# Reading a minibinder's interface with a Nibrella DUF4369 protein

The surface this binder covers has two parts: a sheet of strands with adjoining loops, and a group of helices where charged side chains surround a hydrophobic patch. It belongs to a DUF4369 domain-containing protein from Nibrella, and an 83-residue helical minibinder spans both parts.

Target sequence: MRRYFQTYLLTAGFALLTSAVSAQHTYQLRSTIQGLNQAKIFLRKQDNNNARVLTVDTTRAQNGTFSFRRAIPEIDFYTVSVEGVPGQTSFIWDHDVVLTGDTKDLRTAEVAGSPLTDEWKKFQTEVDLPYRDQLMTLYNARQQSPANTAVAERVANEEKRLKQEQMQKVQQYIRTNRTSLLSLFLLNSHWTAFSKADAKALYDQLDPTFRTHSVAKRLERQLW

Starting binder: MTKKELIEKLKELLKKVKEKVEDDNKRVIKALKKQIKILSKPKLTKKDKKKVMDIYFRYIEGALLEYEIKQEIMKTLFQLLAM

A model of the two together, with the target as the first chain:
Amino acid sequence: MRRYFQTYLLTAGFALLTSAVSAQHTYQLRSTIQGLNQAKIFLRKQDNNNARVLTVDTTRAQNGTFSFRRAIPEIDFYTVSVEGVPGQTSFIWDHDVVLTGDTKDLRTAEVAGSPLTDEWKKFQTEVDLPYRDQLMTLYNARQQSPANTAVAERVANEEKRLKQEQMQKVQQYIRTNRTSLLSLFLLNSHWTAFSKADAKALYDQLDPTFRTHSVAKRLERQLW
Amino acid sequence: MTKKELIEKLKELLKKVKEKVEDDNKRVIKALKKQIKILSKPKLTKKDKKKVMDIYFRYIEGALLEYEIKQEIMKTLFQLLAM
Repeated sequence: MRRYFQTYLLTAGFALLTSAVSAQHTYQLRSTIQGLNQAKIFLRKQDNNNARVLTVDTTRAQNGTFSFRRAIPEIDFYTVSVEGVPGQTSFIWDHDVVLTGDTKDLRTAEVAGSPLTDEWKKFQTEVDLPYRDQLMTLYNARQQSPANTAVAERVANEEKRLKQEQMQKVQQYIRTNRTSLLSLFLLNSHWTAFSKADAKALYDQLDPTFRTHSVAKRLERQLW
Repeated sequence: MTKKELIEKLKELLKKVKEKVEDDNKRVIKALKKQIKILSKPKLTKKDKKKVMDIYFRYIEGALLEYEIKQEIMKTLFQLLAM
């Protein structure tokens, strides 16, 4: 009784209560976007309970600059998009960050100050993007000989090998980075490409403090 | 898979995206609709294929959608462009 209603009542009375009643993290995002003057800015997040994408905040740029400051309940992915500007920028909001971009395309924007975003971008560069690029090359080669059944067979076999290679790298990352939240996020996003048993084994090896995270709760509902 | 079956798969993926995206984030929905319109033409020019891929990179690849849905879209598009 006292714990759930008294946590915000007892904020002055007990150290547990002073740490428990507010959002876990308050972070700032500051941004400058080259070529932008005034525009509406959208901050979006996936709700991990139902996978719906929510606009969680908006602001307006003034002289190409804007900021967000929010209490967030847990570290997770966020996306920034700008009215009238192509592309968007995703990041993991684990610190105060600075976003620098250009109105040509927000995909090229840089997010500085986030160790988890840096780790995620490195993973994309080393694992997910090479897989995508090799697939594009493979299908472009297929396109040059569309009726050739020998080429079609080689493409299918190589596609399977590329996917197996990608999944081996994902699983190896998760096994060796059991205390990184990125491992939880990568398991959640990639697990359907390997067996449920393998996904459960990887989940069980992760830092048990992650089990209260909404991504972990969603993953548990999918696996069990 | 046939072209018709791949287009139907892309339409099913559009339905899944519509279930996940709020009204104020309709850029992904508009992108997919435009790709389906282009890919439904009897013959695709080089410009058509380039436009489909440009739309994918600008609006879909970086979208806040489940990785699995984006992977299915990507592979379906690559298969259609290989025809």

Every structure and every shift in binding here is predicted, not measured. Each mutant is built on the incumbent, the best design so far, and compared with it. All changes are in the binder.

## The loops and helix 4

Is the mutant with Ala63 to Ile and Leu64 to Phe a stronger binder?

Result: No, it is predicted to be weaker. Loop position 63 only grazes target Gln88 either way. Leu64 rests against target Arg44, Lys45, Val53 and Thr79, whereas Phe keeps Thr79 and shifts to Gln46, Phe77 and Ser90. The ring may fit the sheet less well, but neither change is tested alone.

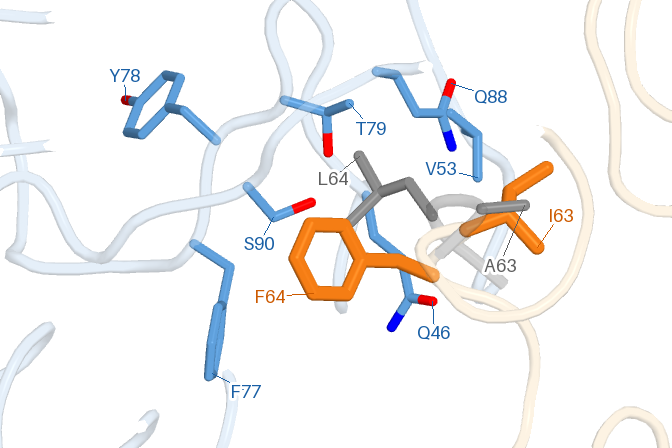
Leu64 to Phe and Ala63 to Ile, old side chains gray and new orange, with target Gln46, Phe77, Thr79 and Gln88 in blue. These views use one predicted model apiece and draw its polar contacts as dashes; only those that persist from model to model count as bonds in the text.

After Met74 to Ile, does binding go down?

Result: No, predicted binding stays level. Met74, in helix 4, lies against target Arg132, while Ile finds no steady partner, so that contact seems dispensable.

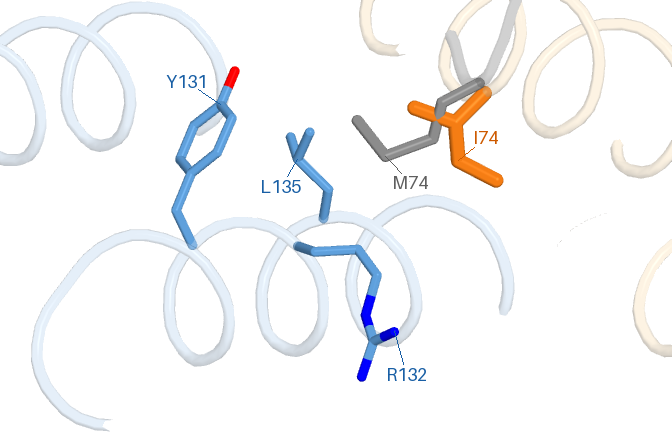
Met74 to Ile beside target Tyr131, Arg132 and Leu135.

Does Asn25 to Tyr with Glu68 to Thr outperform the incumbent?

Result: No, modelled performance is on par. Loop residue 25 trades its hydrogen bond and packing with target Arg44 for contact with Val53, while binder Asp24 gains a possibly compensating salt bridge to Arg44. Position 68 meets target Thr192 either way.

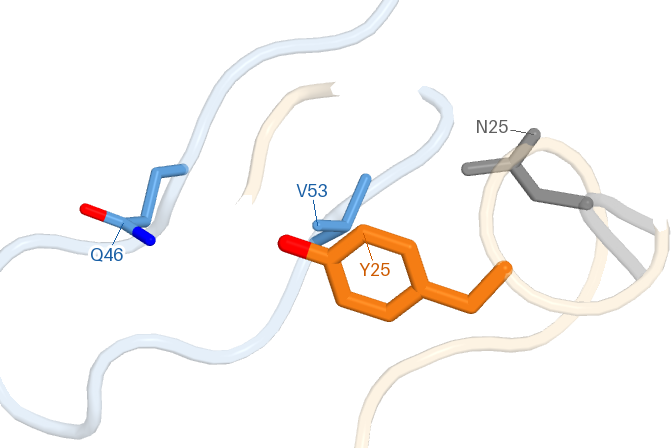
Asn25 to Tyr near target Gln46 and Val53, with the old binder laid onto the new pose.

Which binds more strongly, Gln79 to Trp or the incumbent?

Result: The incumbent, by prediction. Gln79, in helix 4, hardly reaches target Tyr139, whereas Trp packs against it and forms a hydrogen bond. Binder Asn25 loses its bond to target Arg44, but the previous mutant tolerates that, so the contacts leave this decline unexplained.

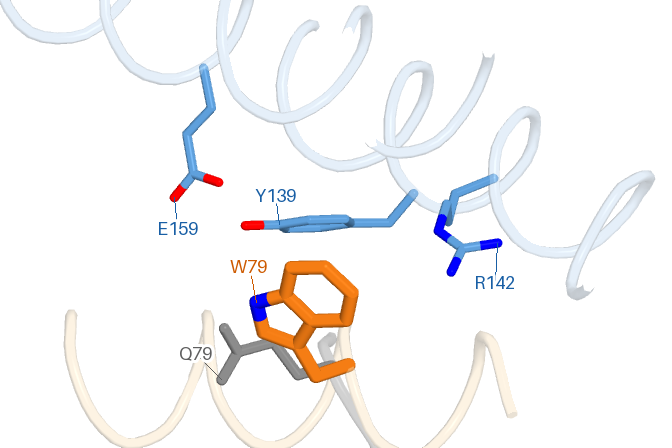
Gln79 to Trp with target Tyr139, Arg142 and Glu159.

Does Ala82 to Val make a stronger binder?

Result: No, computed binding is weaker. Near the end of helix 4, Ala only brushes target Tyr139 and Gln143, while Val presses on Arg142 and Gln143. Binder Glu61 and Met74 stop packing against target Arg132, suggesting that the branched side chain nudges the binder out of position.

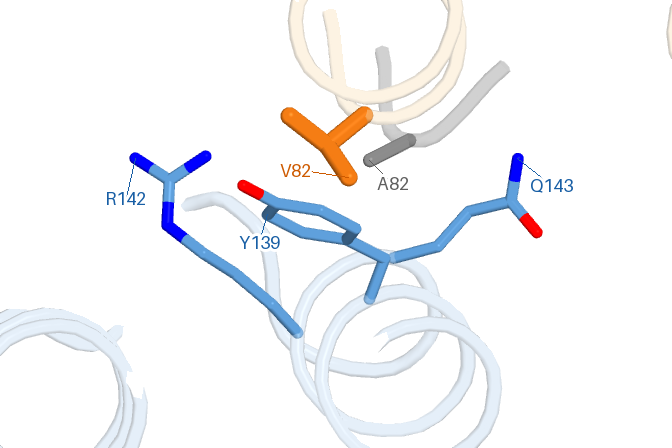
Ala82 to Val with target Tyr139, Arg142 and Gln143.

## Loops facing the target's arginines

Does binding fall after Glu66 to Arg?

Result: Yes, it is predicted to fall. Glu66 touches target Ala51 and forms a salt bridge with Arg218. Arg loses both and puts two positive charges together, a likely penalty. Several backbone hydrogen bonds to the target's sheet also disappear.

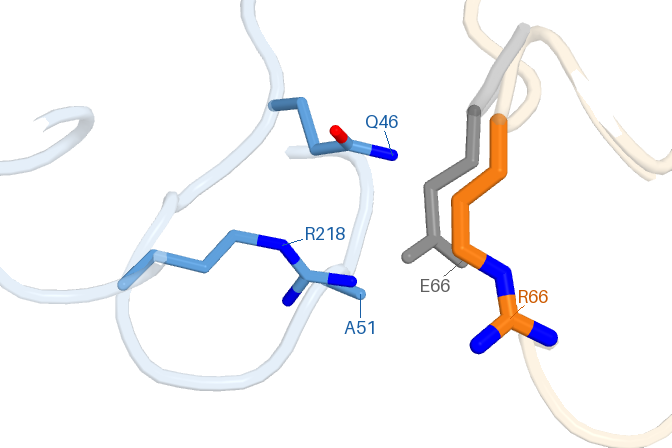
Glu66 to Arg with target Gln46, Ala51 and Arg218.

Is it fair to say that Glu61 to Arg outperforms the incumbent?

Result: No, it is predicted to do far worse. Glu61 packs against target Arg132 and pairs with its charge, which another arginine cannot do. The mutant cannot be placed reliably on the target, so repulsion is only an inference.

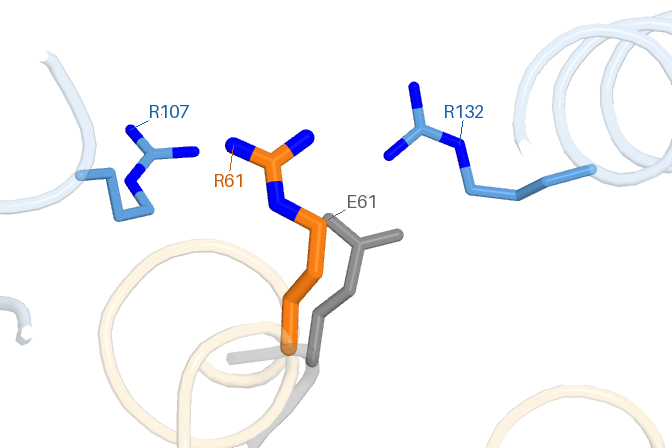
Glu61 to Arg near target Arg107 and Arg132, with the mutant laid onto the earlier design's pose.

How does Val21 to Ala rank against the incumbent?

Result: The incumbent is expected to bind more strongly. Val21 has no lasting target contact, and Ala merely skims target Arg52. Yet binder Glu19 loses its backbone bond to Arg52, and binder Asn25 leaves target Arg44. Other neighbours gain contacts, so Val may help by shaping the loop.

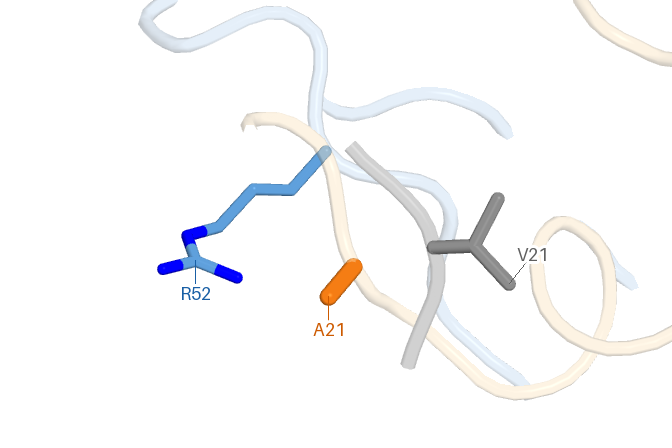
Val21 to Ala beside target Arg52.

## The helical patch and the sheet

Is the Gln79 to Arg mutant a stronger binder?

Result: Yes, it is predicted to be stronger, and it becomes the incumbent. Where Gln scarcely meets target Tyr139, Arg lies against it and forms a salt bridge with target Glu159. Trp also reaches Tyr139 but fares worse, so charge or flexibility probably makes the difference. Elsewhere, binder Asp24 gains a salt bridge to target Arg44.

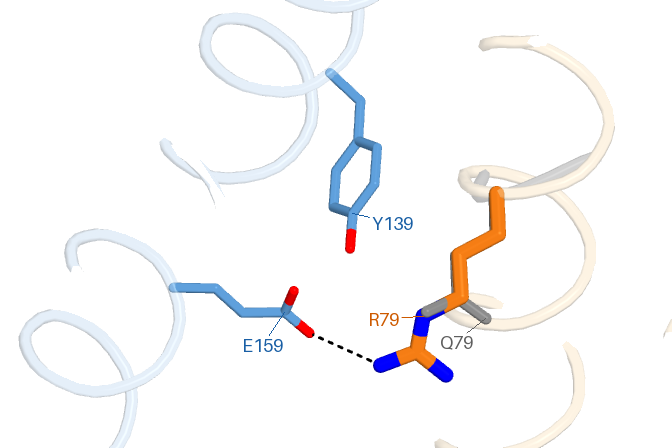
Gln79 to Arg with target Tyr139 and Glu159.

With Arg79 carried forward, does binding drop after Asp24 to His and Tyr67 to Gln?

Result: Yes, predicted binding drops sharply. His24 touches target Arg44 and Val53 but lacks Asp's salt bridge and hydrogen bonds at Arg44 and Thr55. In helix 4, Gln67 keeps target Ser189 but loses Tyr's bond to Gln166 and contact with His190. Either loss could be responsible.

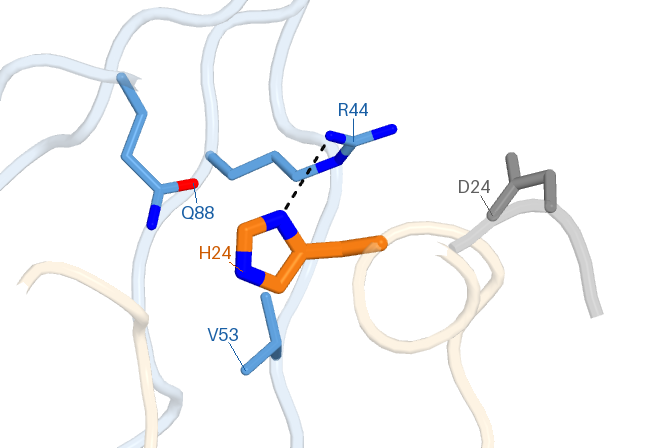
Asp24 to His near target Arg44, Val53 and Gln88, with the old binder laid onto the new pose.

Does Met74 to Tyr with Phe78 to Trp beat the incumbent?

Result: No, it is computed to underperform. Tyr74 keeps target Arg132, bonds to its backbone and adds Leu135. Trp78 keeps target Met136 and Tyr139 but exchanges Leu135 for Asn140. Two enlarged side chains a helical turn apart may crowd this patch.

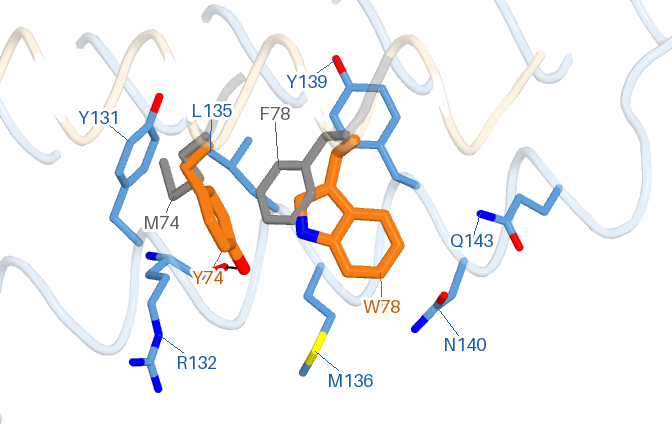
Phe78 to Trp and Met74 to Tyr with target Arg132, Leu135, Met136, Tyr139 and Asn140.

Which is stronger, the incumbent or Lys20 to Asp with Tyr59 to Phe?

Result: The incumbent, by a wide predicted margin. Lys20, in helix 1, touches target Ala51 and pairs backbone to backbone with Val53, whereas Asp hardly engages either. In helix 3, removing Tyr59's hydroxyl ends its contact with target Pro86. Binder Glu19 and Asp24 also lose hydrogen bonds, suggesting a loosened hold on the sheet, though the two changes cannot be separated.

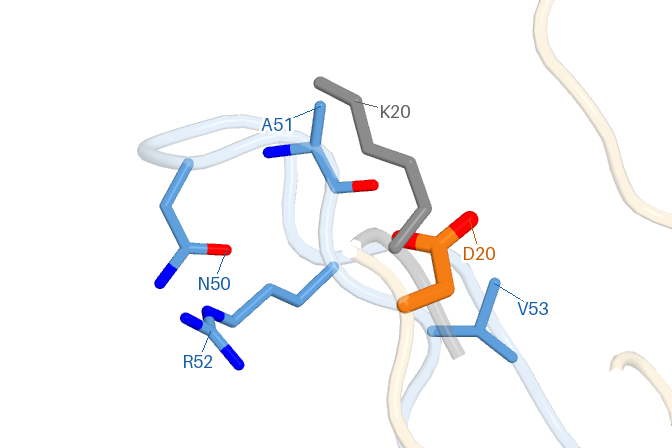
Lys20 to Asp with target Asn50, Ala51, Arg52 and Val53.

Does Phe78 to Leu give a stronger binder?

Result: No, it is expected to bind about as well. Leu covers the same target residues, Leu135, Met136 and Tyr139, so this patch apparently accepts a hydrophobic side chain without a ring.

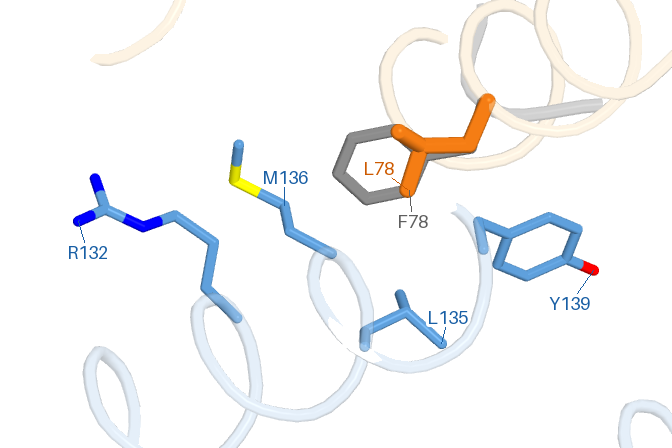
Phe78 to Leu with target Leu135, Met136 and Tyr139.

After Lys75 to Leu, does binding weaken?

Result: No, modelled binding holds level. Lys75, in helix 4, forms a salt bridge with target Glu159 in the starting design, but scarcely reaches it once Arg79 is present. Leu only grazes target Leu135 and Glu159, so little seems to be at stake.

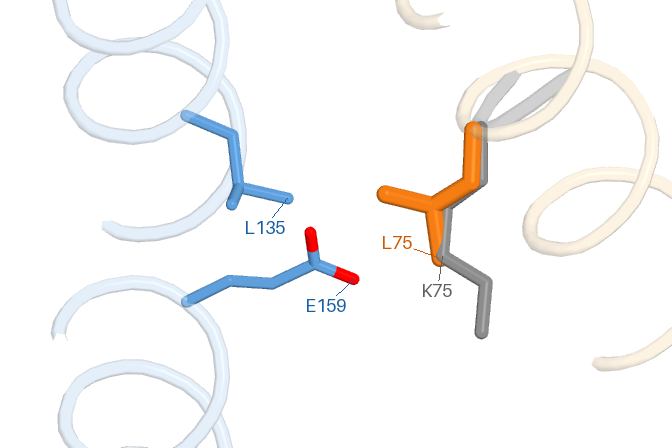
Lys75 to Leu with target Leu135 and Glu159.

## Helix 3 and the loops

Can we say that Leu65 to Glu outperforms the incumbent?

Result: No, its predicted binding is far poorer. Leu65 lightly touches target Gln46 and Val53, while Glu hydrogen-bonds to Thr79 and Ser90. Those bonds may not repay the cost of drawing a charge out of water. Its loop neighbour Leu64 also loses contact with target Arg44.

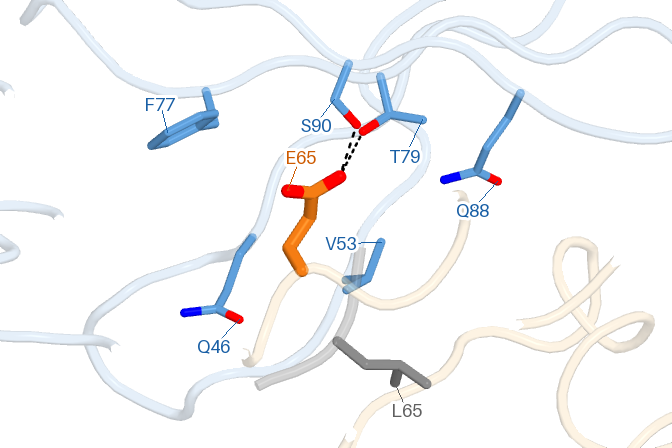
Leu65 to Glu with target Gln46, Val53, Thr79 and Ser90.

Where does Glu22 to Trp with Glu66 to Trp rank against the incumbent?

Result: Far below it in computed binding. Position 22 leaves target Leu54 and the Thr55 backbone for Arg52 and Val53. Trp66 spreads across target Gln46, Asn48, Ala51 and Arg218 but forfeits the salt bridge, which binder Glu68 takes over. Backbone bonds to the sheet vanish, perhaps because the bulky rings displace the loops.

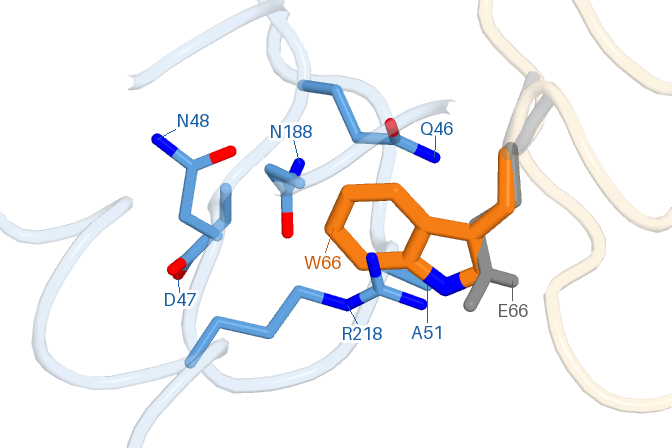
Glu66 to Trp with target Gln46, Asn48, Ala51 and Arg218.

Is the mutant with Arg58 to Thr and Glu68 to Gln a stronger binder?

Result: Yes, it is predicted to be stronger, and both changes pass into the new incumbent. In helix 3, Thr58 keeps contact with target Pro86, giving up a salt bridge to Asp105 but removing a positive charge near Arg107. In helix 4, Gln68 adds a hydrogen bond to its contact with target Thr192. Reduced repulsion, the new bond or both may account for the gain.

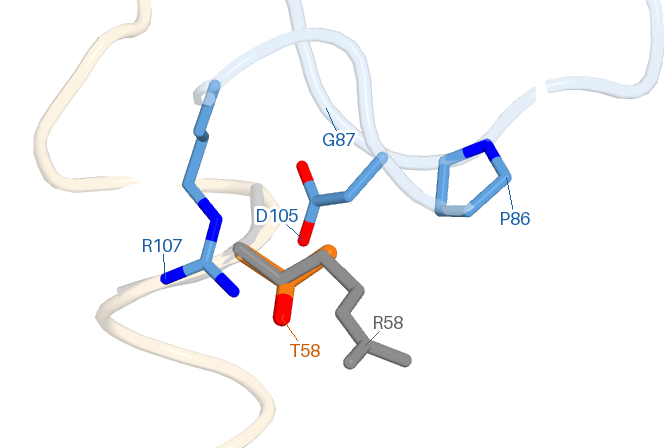
Arg58 to Thr with target Pro86, Asp105 and Arg107.

On this incumbent, does Glu61 to Arg lower binding?

Result: Yes, predicted binding falls steeply. The loop's salt bridge to target Arg132 gives way to two neighbouring positive charges, supporting the earlier inference of repulsion.

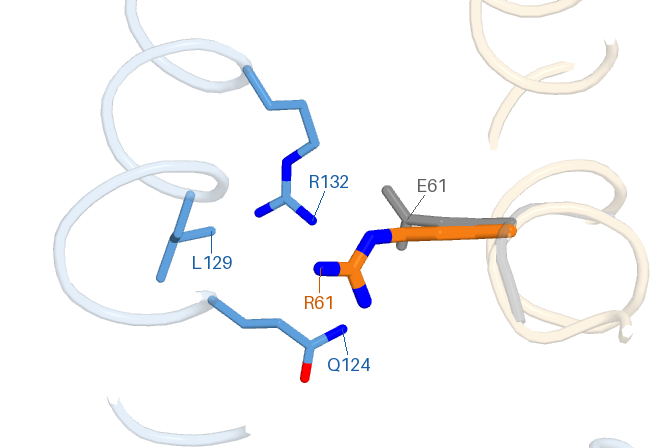
Glu61 to Arg with target Gln124, Leu129 and Arg132.

## The whole interface

The best design carries Gln79 to Arg, Arg58 to Thr and Glu68 to Gln. It is predicted to bind far better than the start, and its interface is modelled with confidence.

Final binder: MTKKELIEKLKELLKKVKEKVEDDNKRVIKALKKQIKILSKPKLTKKDKKKVMDIYFTYIEGALLEYQIKQEIMKTLFRLLAM

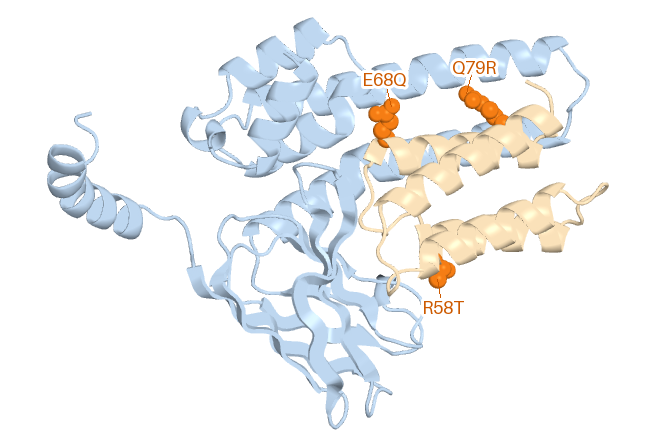
The final complex, target pale blue and binder pale orange, with side chains that differ from the start as orange spheres.

What does this target want? The predictions favor acidic binder residues facing its arginines: Glu61 at Arg132 most clearly, Glu66 at Arg218, and probably Asp24 at Arg44. They also favor binder Arg79 against target Tyr139 and Glu159 and, as a pair, neutral polar residues at binder positions 58 and 68.

For packing, they accept Phe or Leu at binder position 78 and favor keeping Val21, Leu65 and a small Ala82. Binder Lys20, Glu22, Tyr59, Leu64 and Tyr67 also look worth keeping, though that evidence comes from paired changes. Positions 25, 74 and 75 show some tolerance.

The predictions argue against arginine at binder positions 61 and 66, an acid at 65, and changes that disturb the backbone bonds to the target's sheet. They also discourage adding large rings simply to gain contact, since no mutant that does so improves predicted binding.